# Reshaping a minibinder against an RNase H-like domain

The surface this binder covers has two parts: a helical face, where hydrophobic side chains lie among polar and charged ones, and the exposed edge of a neighbouring β-strand. It belongs to a reverse transcriptase RNase H-like domain-containing protein from Austropuccinia psidii MF-1.

Target sequence: MPDWKLPFKLYIDACGEGLGAALHQTQIINDKPVEGPICFISRKIKPTEARYGASQMECHCLVWALEKLHYTLDGTVFDVFTD

Starting binder, 90 residues: MTKKEKDLLKLPLLAQILKEAYEKRGKKLGPITFKFSEEKLFDKEKEIFKKYPEYKEFANLDLSDDKNLDKVLDALDKVIDEYFKEKENQ

Every structure and outcome here is a computational prediction, and none was measured. Each step applies swaps to the binder that is best so far, called the incumbent.

## Step 1

Q: Is Thr33→Tyr/Leu69→Tyr a gain-of-affinity change?

A: No, it reduces predicted affinity. On the binder's strand, Tyr33 loses the backbone pairing with target Phe78 and Val80. In the fourth helix, Tyr69 leaves target Val63 and reaches toward Tyr52. Either disturbance could be responsible.

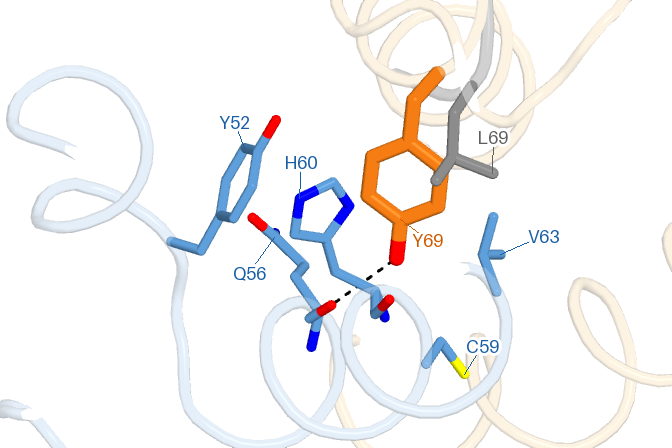
Leu69→Tyr, with the old side chain gray, the new one orange, and target Tyr52, Gln56, Cys59, His60 and Val63 blue. Each close-up shows one of several predicted models, with close polar atoms joined by dashes; the discussion ignores those that don't recur across predictions.

## Step 2

Q: Is the Arg25→Asn/Lys27→Ser variant worse at binding than the incumbent?

A: No, they are predicted to be comparable, so the incumbent stays. The binder's first helix gives up Arg25's salt bridge to target Glu67, and the following loop loses Lys27's hydrogen bond to target His70. Both links appear dispensable.

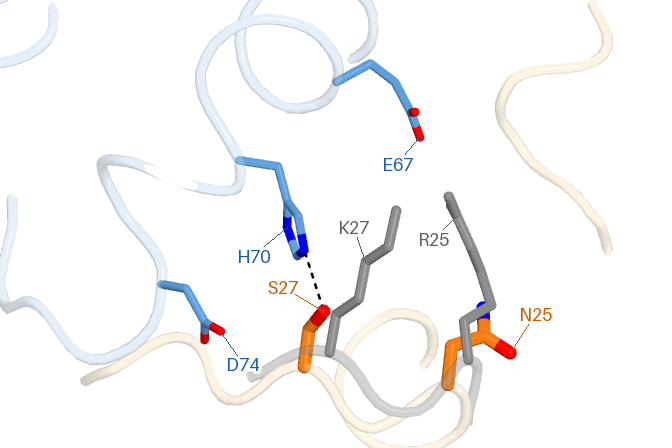
Arg25→Asn/Lys27→Ser beside target Glu67, His70 and Asp74.

## Step 3

Q: Is the effect of Leu11→Ile/Leu69→Tyr on affinity enhancing, neutral or detrimental?

A: Strongly detrimental, as modelled. Ile11, in the first helix, keeps target Cys59 and Leu62 but loses Glu58. Tyr69 again trades target Val63 for hydrogen bonds to the backbone of Gln56 and His60. Its ring may be too bulky here, though neither swap is isolated.

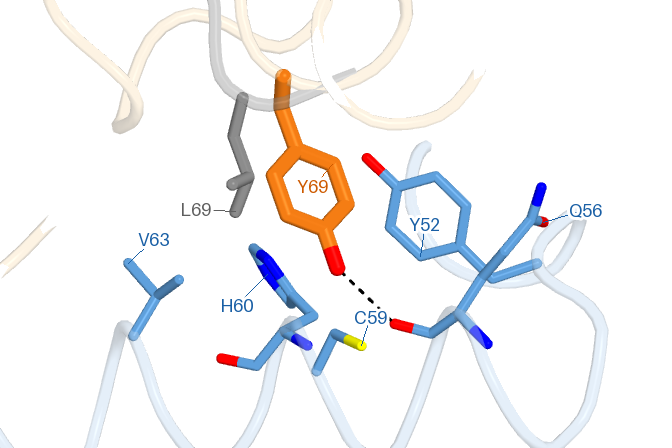
Leu69→Tyr among target Tyr52, Gln56, Cys59, His60 and Val63.

## Step 4

Q: What would you expect if Lys10→Gly/Leu69→Tyr were applied to the binder?

A: Expect much weaker binding. The variant cannot be placed reliably on the target. Glycine removes the side chain that bonded to target Ser55 and may loosen the first helix, compounding any cost of Tyr69.

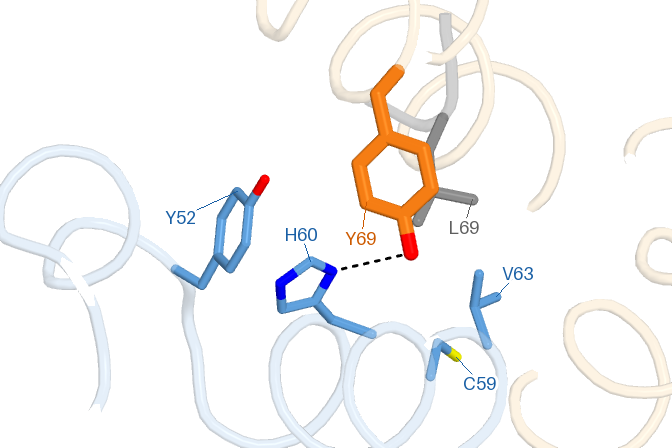
Leu69→Tyr with target Tyr52, Cys59, His60 and Val63.

## Step 5

Q: How should Leu11→Asn/Ile32→Phe rank against the incumbent?

A: Far below it in predicted binding, with no dependable bound arrangement. Leu11 rested against target Glu58, Cys59 and Leu62, and strand residue Ile32 against target Phe78. A polar amide at one site and a larger ring at the other may spoil that packing.

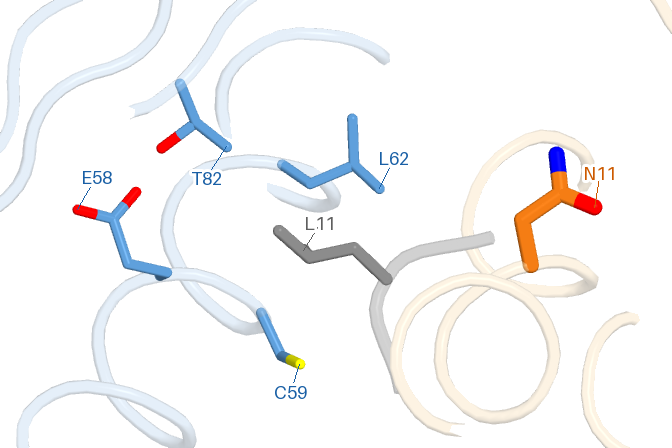
Leu11→Asn, overlaid on the earlier design's pose, near target Glu58, Cys59, Leu62 and Thr82.

## Step 6

Q: Does the Lys27→Tyr/Leu29→Ala variant bind more tightly than the incumbent?

A: No, computed binding is essentially unchanged. In the binder's loop, Tyr27 keeps the hydrogen bond to target His70 and also meets Asp74, while position 29 only grazes the target before and after. Binder Tyr22 loses its bonds to the target backbone, perhaps offsetting any benefit.

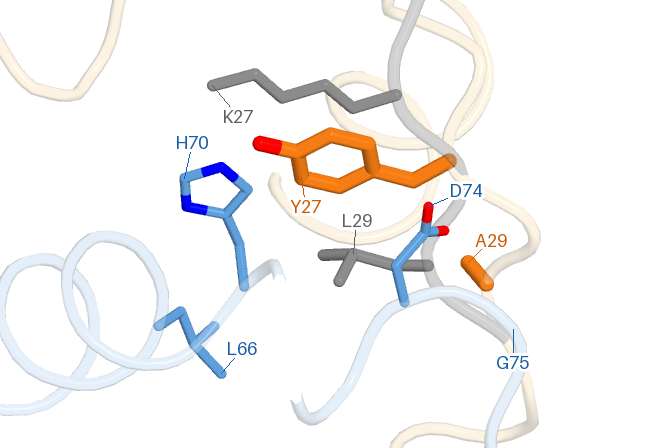
Lys27→Tyr/Leu29→Ala near target Leu66, His70, Asp74 and Gly75.

## Step 7

Q: Does Leu11→Lys/Pro31→Ile bring a gain in affinity?

A: No, predicted affinity is about the same. Lys11 leaves target Glu58, Cys59 and Leu62 for Thr82. On the strand, Ile31 has the backbone NH that proline lacks and pairs with target Phe78. The swaps may cancel, or both may be mild.

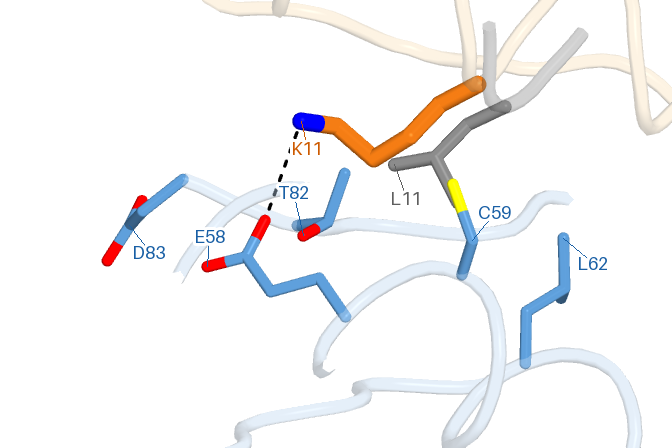
Leu11→Lys with target Glu58, Cys59, Leu62, Thr82 and Asp83.

## Step 8

Q: Is Leu11→Tyr/Phe36→Lys worse at binding than the incumbent?

A: Yes, far worse in the prediction, which finds no convincing complex. Tyrosine may crowd the space beside target Cys59 and Leu62, while the loop loses the Phe36 ring that lay against target Thr82. Their shares of the loss are unknown.

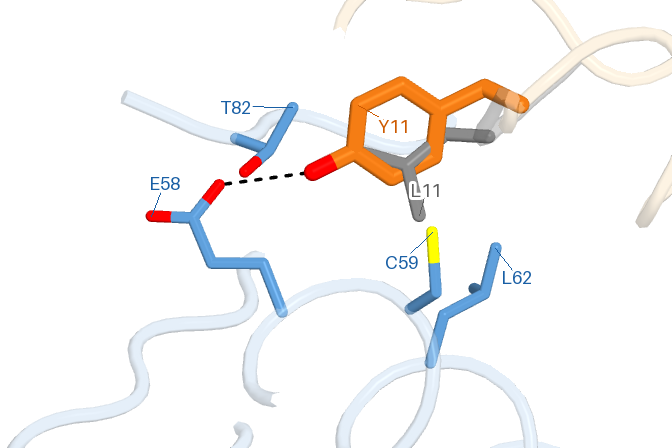
Leu11→Tyr beside target Glu58, Cys59, Leu62 and Thr82.

## Step 9

Q: How would you classify Lys27→Leu/Pro31→Ile: enhancing, neutral or detrimental?

A: Neutral for modelled affinity. Leu27 lies against target His70 and Asp74 without lysine's hydrogen bond, and Ile31 again pairs with target Phe78. That added pairing brings no evident net gain, and the starting design remains the incumbent.

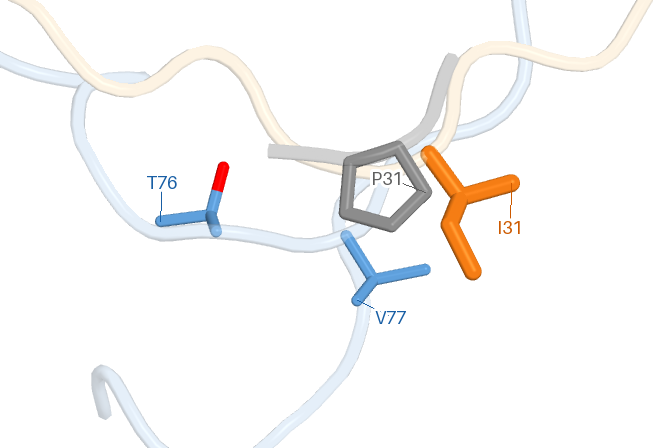
Pro31→Ile beside target Thr76 and Val77.

## Step 10

Q: What should you expect from Ile32→Glu/Leu69→Met?

A: Expect far weaker binding. Met69 preserves leucine's contacts with target His60 and Val63, but Glu32 abandons target Phe78 for Asp79 and Phe81. Losing hydrophobic packing and bringing two acids together is a plausible cause, although binder Tyr22 also loses its hydrogen bonds.

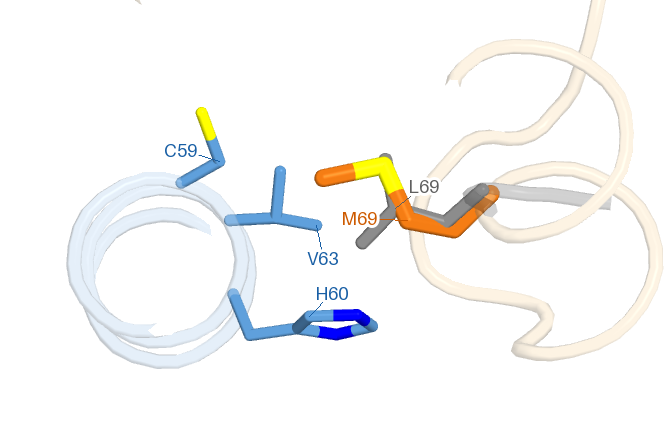
Leu69→Met with target Cys59, His60 and Val63.

## Step 11

Q: Where does Leu14→Gln/Thr33→Ser rank against the incumbent?

A: Far below it in computed binding, without a trustworthy placement. Glutamine puts a polar group where Leu14, in the first helix, covered target Cys59. Serine also favors strands less than threonine does, so both halves of the interface may suffer.

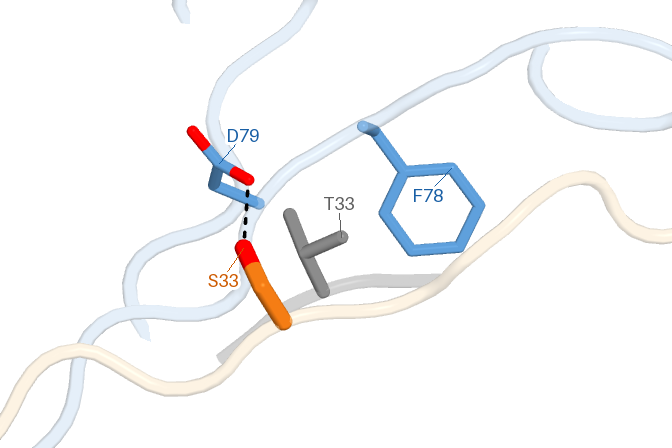
Thr33→Ser beside target Phe78 and Asp79.

## Step 12

Q: Does Asp7→Phe/Leu63→Phe bind more tightly than the incumbent?

A: No, predicted binding is much weaker, and the bound geometry is uncertain. Asp7, in the first helix, sat against target Ser55, while loop residue Leu63 only brushed target Val63. These modest contacts do not explain so large a loss.

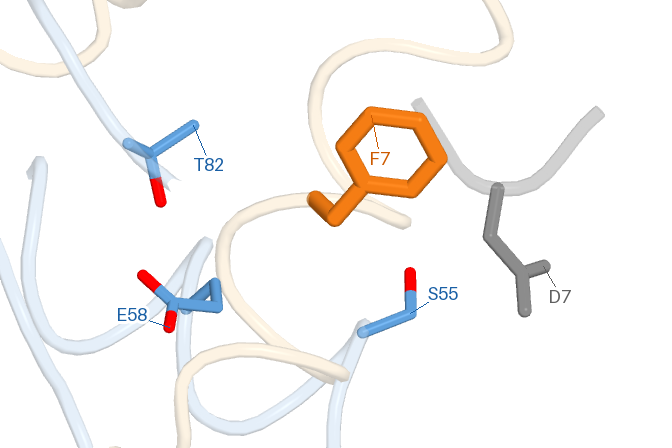
Asp7→Phe, overlaid on the earlier design's pose, near target Ser55, Glu58 and Thr82.

## Step 13

Q: Is Tyr22→Phe/Thr33→Arg a gain-of-affinity change?

A: Yes, predicted affinity improves, and this becomes the incumbent. Phe22, in the first helix, gives up tyrosine's hydrogen bonds and nestles against target Leu66, Glu67 and His70. Arg33 keeps the strand pairing and replaces a hydrogen bond to target Asp79 with a salt bridge. The ring's fit, the matched charges or both could account for the gain.

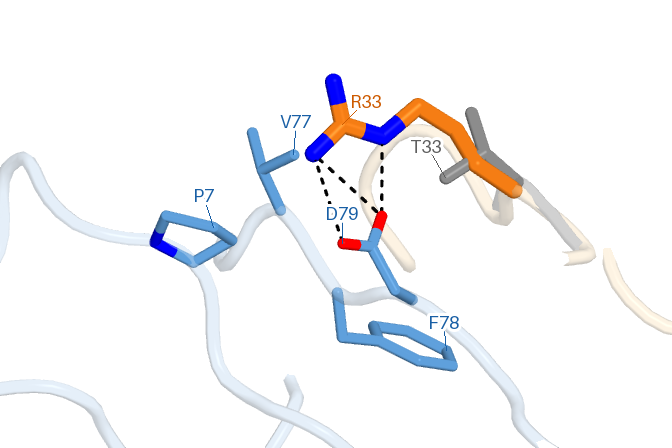
Thr33→Arg with target Pro7, Val77, Phe78 and Asp79.

## Step 14

Q: Is Pro31→Glu/Glu38→Thr worse at binding than the new incumbent?

A: No, they are comparable as modelled, and neither swap is kept. Glu31 adds backbone pairing with target Thr76, but Pro31 already pairs with target Phe78 in this incumbent. Loop position 38 makes no lasting target contact in either form.

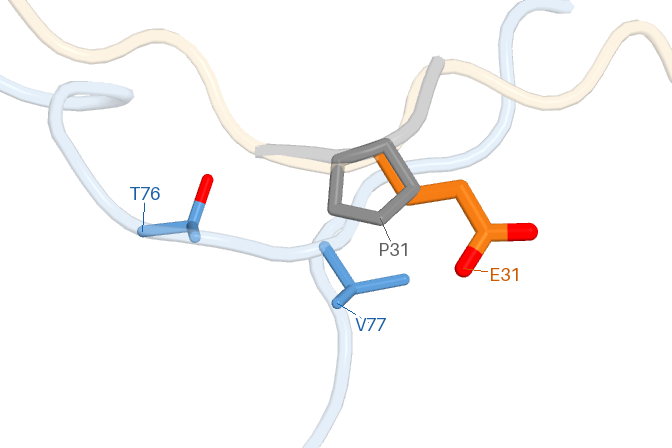
Pro31→Glu beside target Thr76 and Val77.

## Step 15

Q: Is Lys10→His/Leu18→Pro enhancing, neutral or detrimental?

A: Severely detrimental to predicted binding, with no reliable complex. Leu18 sat against target Leu62 and Val63, and proline probably both removes that packing and disrupts the first helix. Replacing Lys10, which bonded to target Ser55, may contribute.

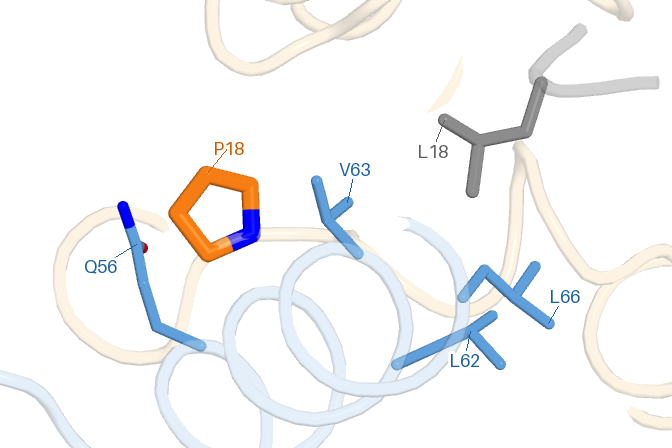
Leu18→Pro, overlaid on the earlier design's pose, near target Gln56, Leu62, Val63 and Leu66.

## Step 16

Q: What would you expect from applying Lys27→Val/Pro31→Glu?

A: Expect stronger binding, and both swaps carry forward. Val27 touches target Asp74 as well as His70, Glu31 keeps the pairing with target Phe78, and binder Leu18 now reaches target Leu66. Glu31 brought no gain in step 14, which hints at valine or the combination. Yet tyrosine and leucine at 27 reached the same residues without improvement, so contacts leave this partly unexplained.

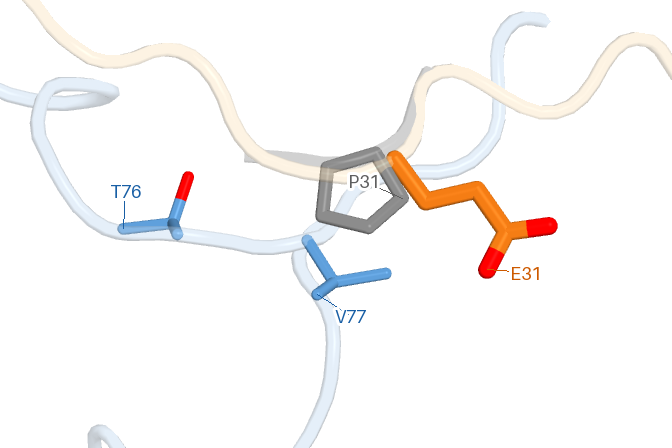
Pro31→Glu next to target Thr76 and Val77.

## Step 17

Q: How should Leu14→Tyr/Asp66→Gln rank against the incumbent?

A: Far below it in predicted binding. In the fourth helix, Gln66 exchanges a salt bridge to target Lys46 for hydrogen bonds to Thr48. Tyr14 spreads onto target Val63, while binder Leu69 loses that residue and binder Leu11 loses target Leu62. Crowding and the missing charge pair may outweigh any relief from repulsion by target Glu49.

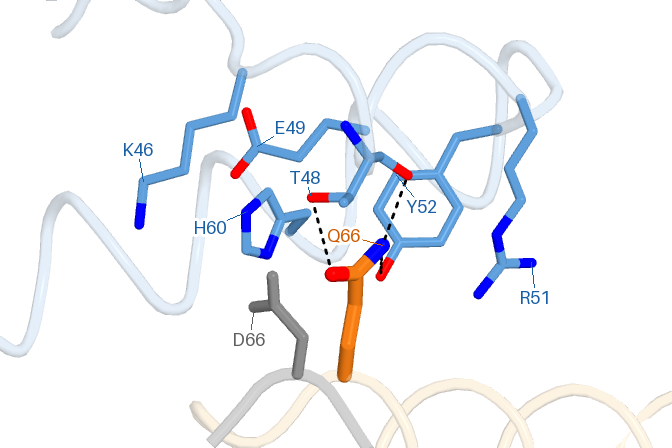
Asp66→Gln among target Lys46, Thr48, Glu49, Tyr52 and His60.

## Step 18

Q: Does Lys28→Asn/Gly30→Lys bind more tightly than the incumbent?

A: Yes, it is predicted to, and it becomes the incumbent. In the loop, Asn28 keeps the same backbone bonds to target Asp74 and Gly75. Lys30 retains its pairing with target Thr76 and adds packing against Gly75 and Thr76. That extra surface is a plausible reason, though the swaps are not separated.

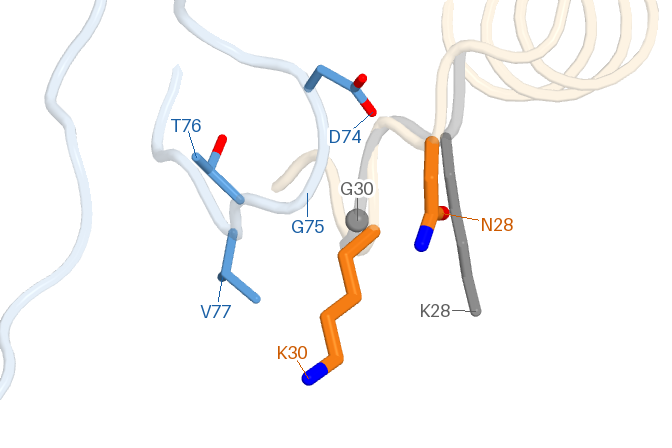
Lys28→Asn/Gly30→Lys along target Asp74, Gly75, Thr76 and Val77.

## Step 19

Q: Does Leu29→Asn/Arg33→Phe bring a gain in affinity?

A: No, it sharply reduces predicted affinity. Leu29 by now rests against target Leu73 and Phe78, and Asn29 leaves them for Gly75. Phe33 loses the salt bridge to target Asp79 and the pairing with Phe78, while binder Lys30 releases target Thr76. The loop and strand appear to peel partly away.

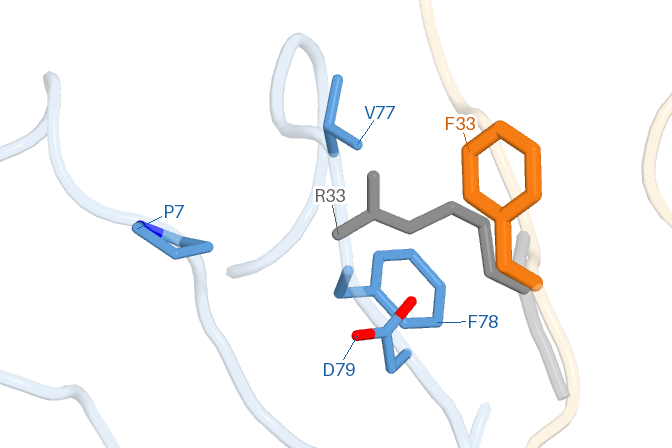
Arg33→Phe with target Pro7, Val77, Phe78 and Asp79.

## The resulting design

The best design comes from step 18 and is predicted to bind far better than the start. It carries Tyr22→Phe/Lys27→Val/Lys28→Asn/Gly30→Lys/Pro31→Glu/Thr33→Arg.

Final sequence: MTKKEKDLLKLPLLAQILKEAFEKRGVNLKEIRFKFSEEKLFDKEKEIFKKYPEYKEFANLDLSDDKNLDKVLDALDKVIDEYFKEKENQ

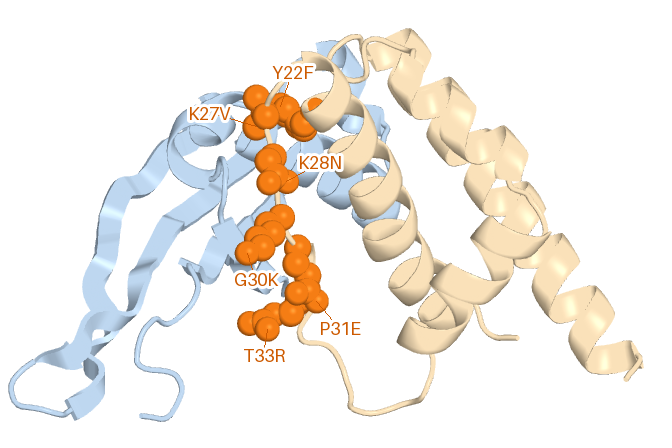
The final complex, with the target pale blue, the binder pale orange and side chains that differ from the start as orange spheres.

## What this target wants

Because swaps came in pairs, preferences at single positions are inferences.

On the helical face, the predictions favor leucines at binder positions 11, 14, 18 and 69, covering target Cys59, Leu62, Val63 and Leu66, with binder Phe22 alongside. Position 11 has some latitude, since lysine was tolerated in one pairing. At the polar rim, the best design retains Asp66 opposite target Lys46, and the untested Asp70 bonds to target Tyr52, Gln56 and His60.

Along the strand edge, they favor backbone pairing with target Thr76, Phe78 and Val80, supported by hydrophobic binder Leu29 and Ile32 and a positive Arg33 facing target Asp79. The binder's loop fares best with compact Val27 and with Asn28 and Lys30 together.

The predictions disfavor variants that put tyrosine at binder position 14 or 69, glycine or proline within the first helix, or polar residues at 14, 29 or 32, as well as those that break strand pairing at 33. Added hydrogen bonds alone are a poor guide to improvement.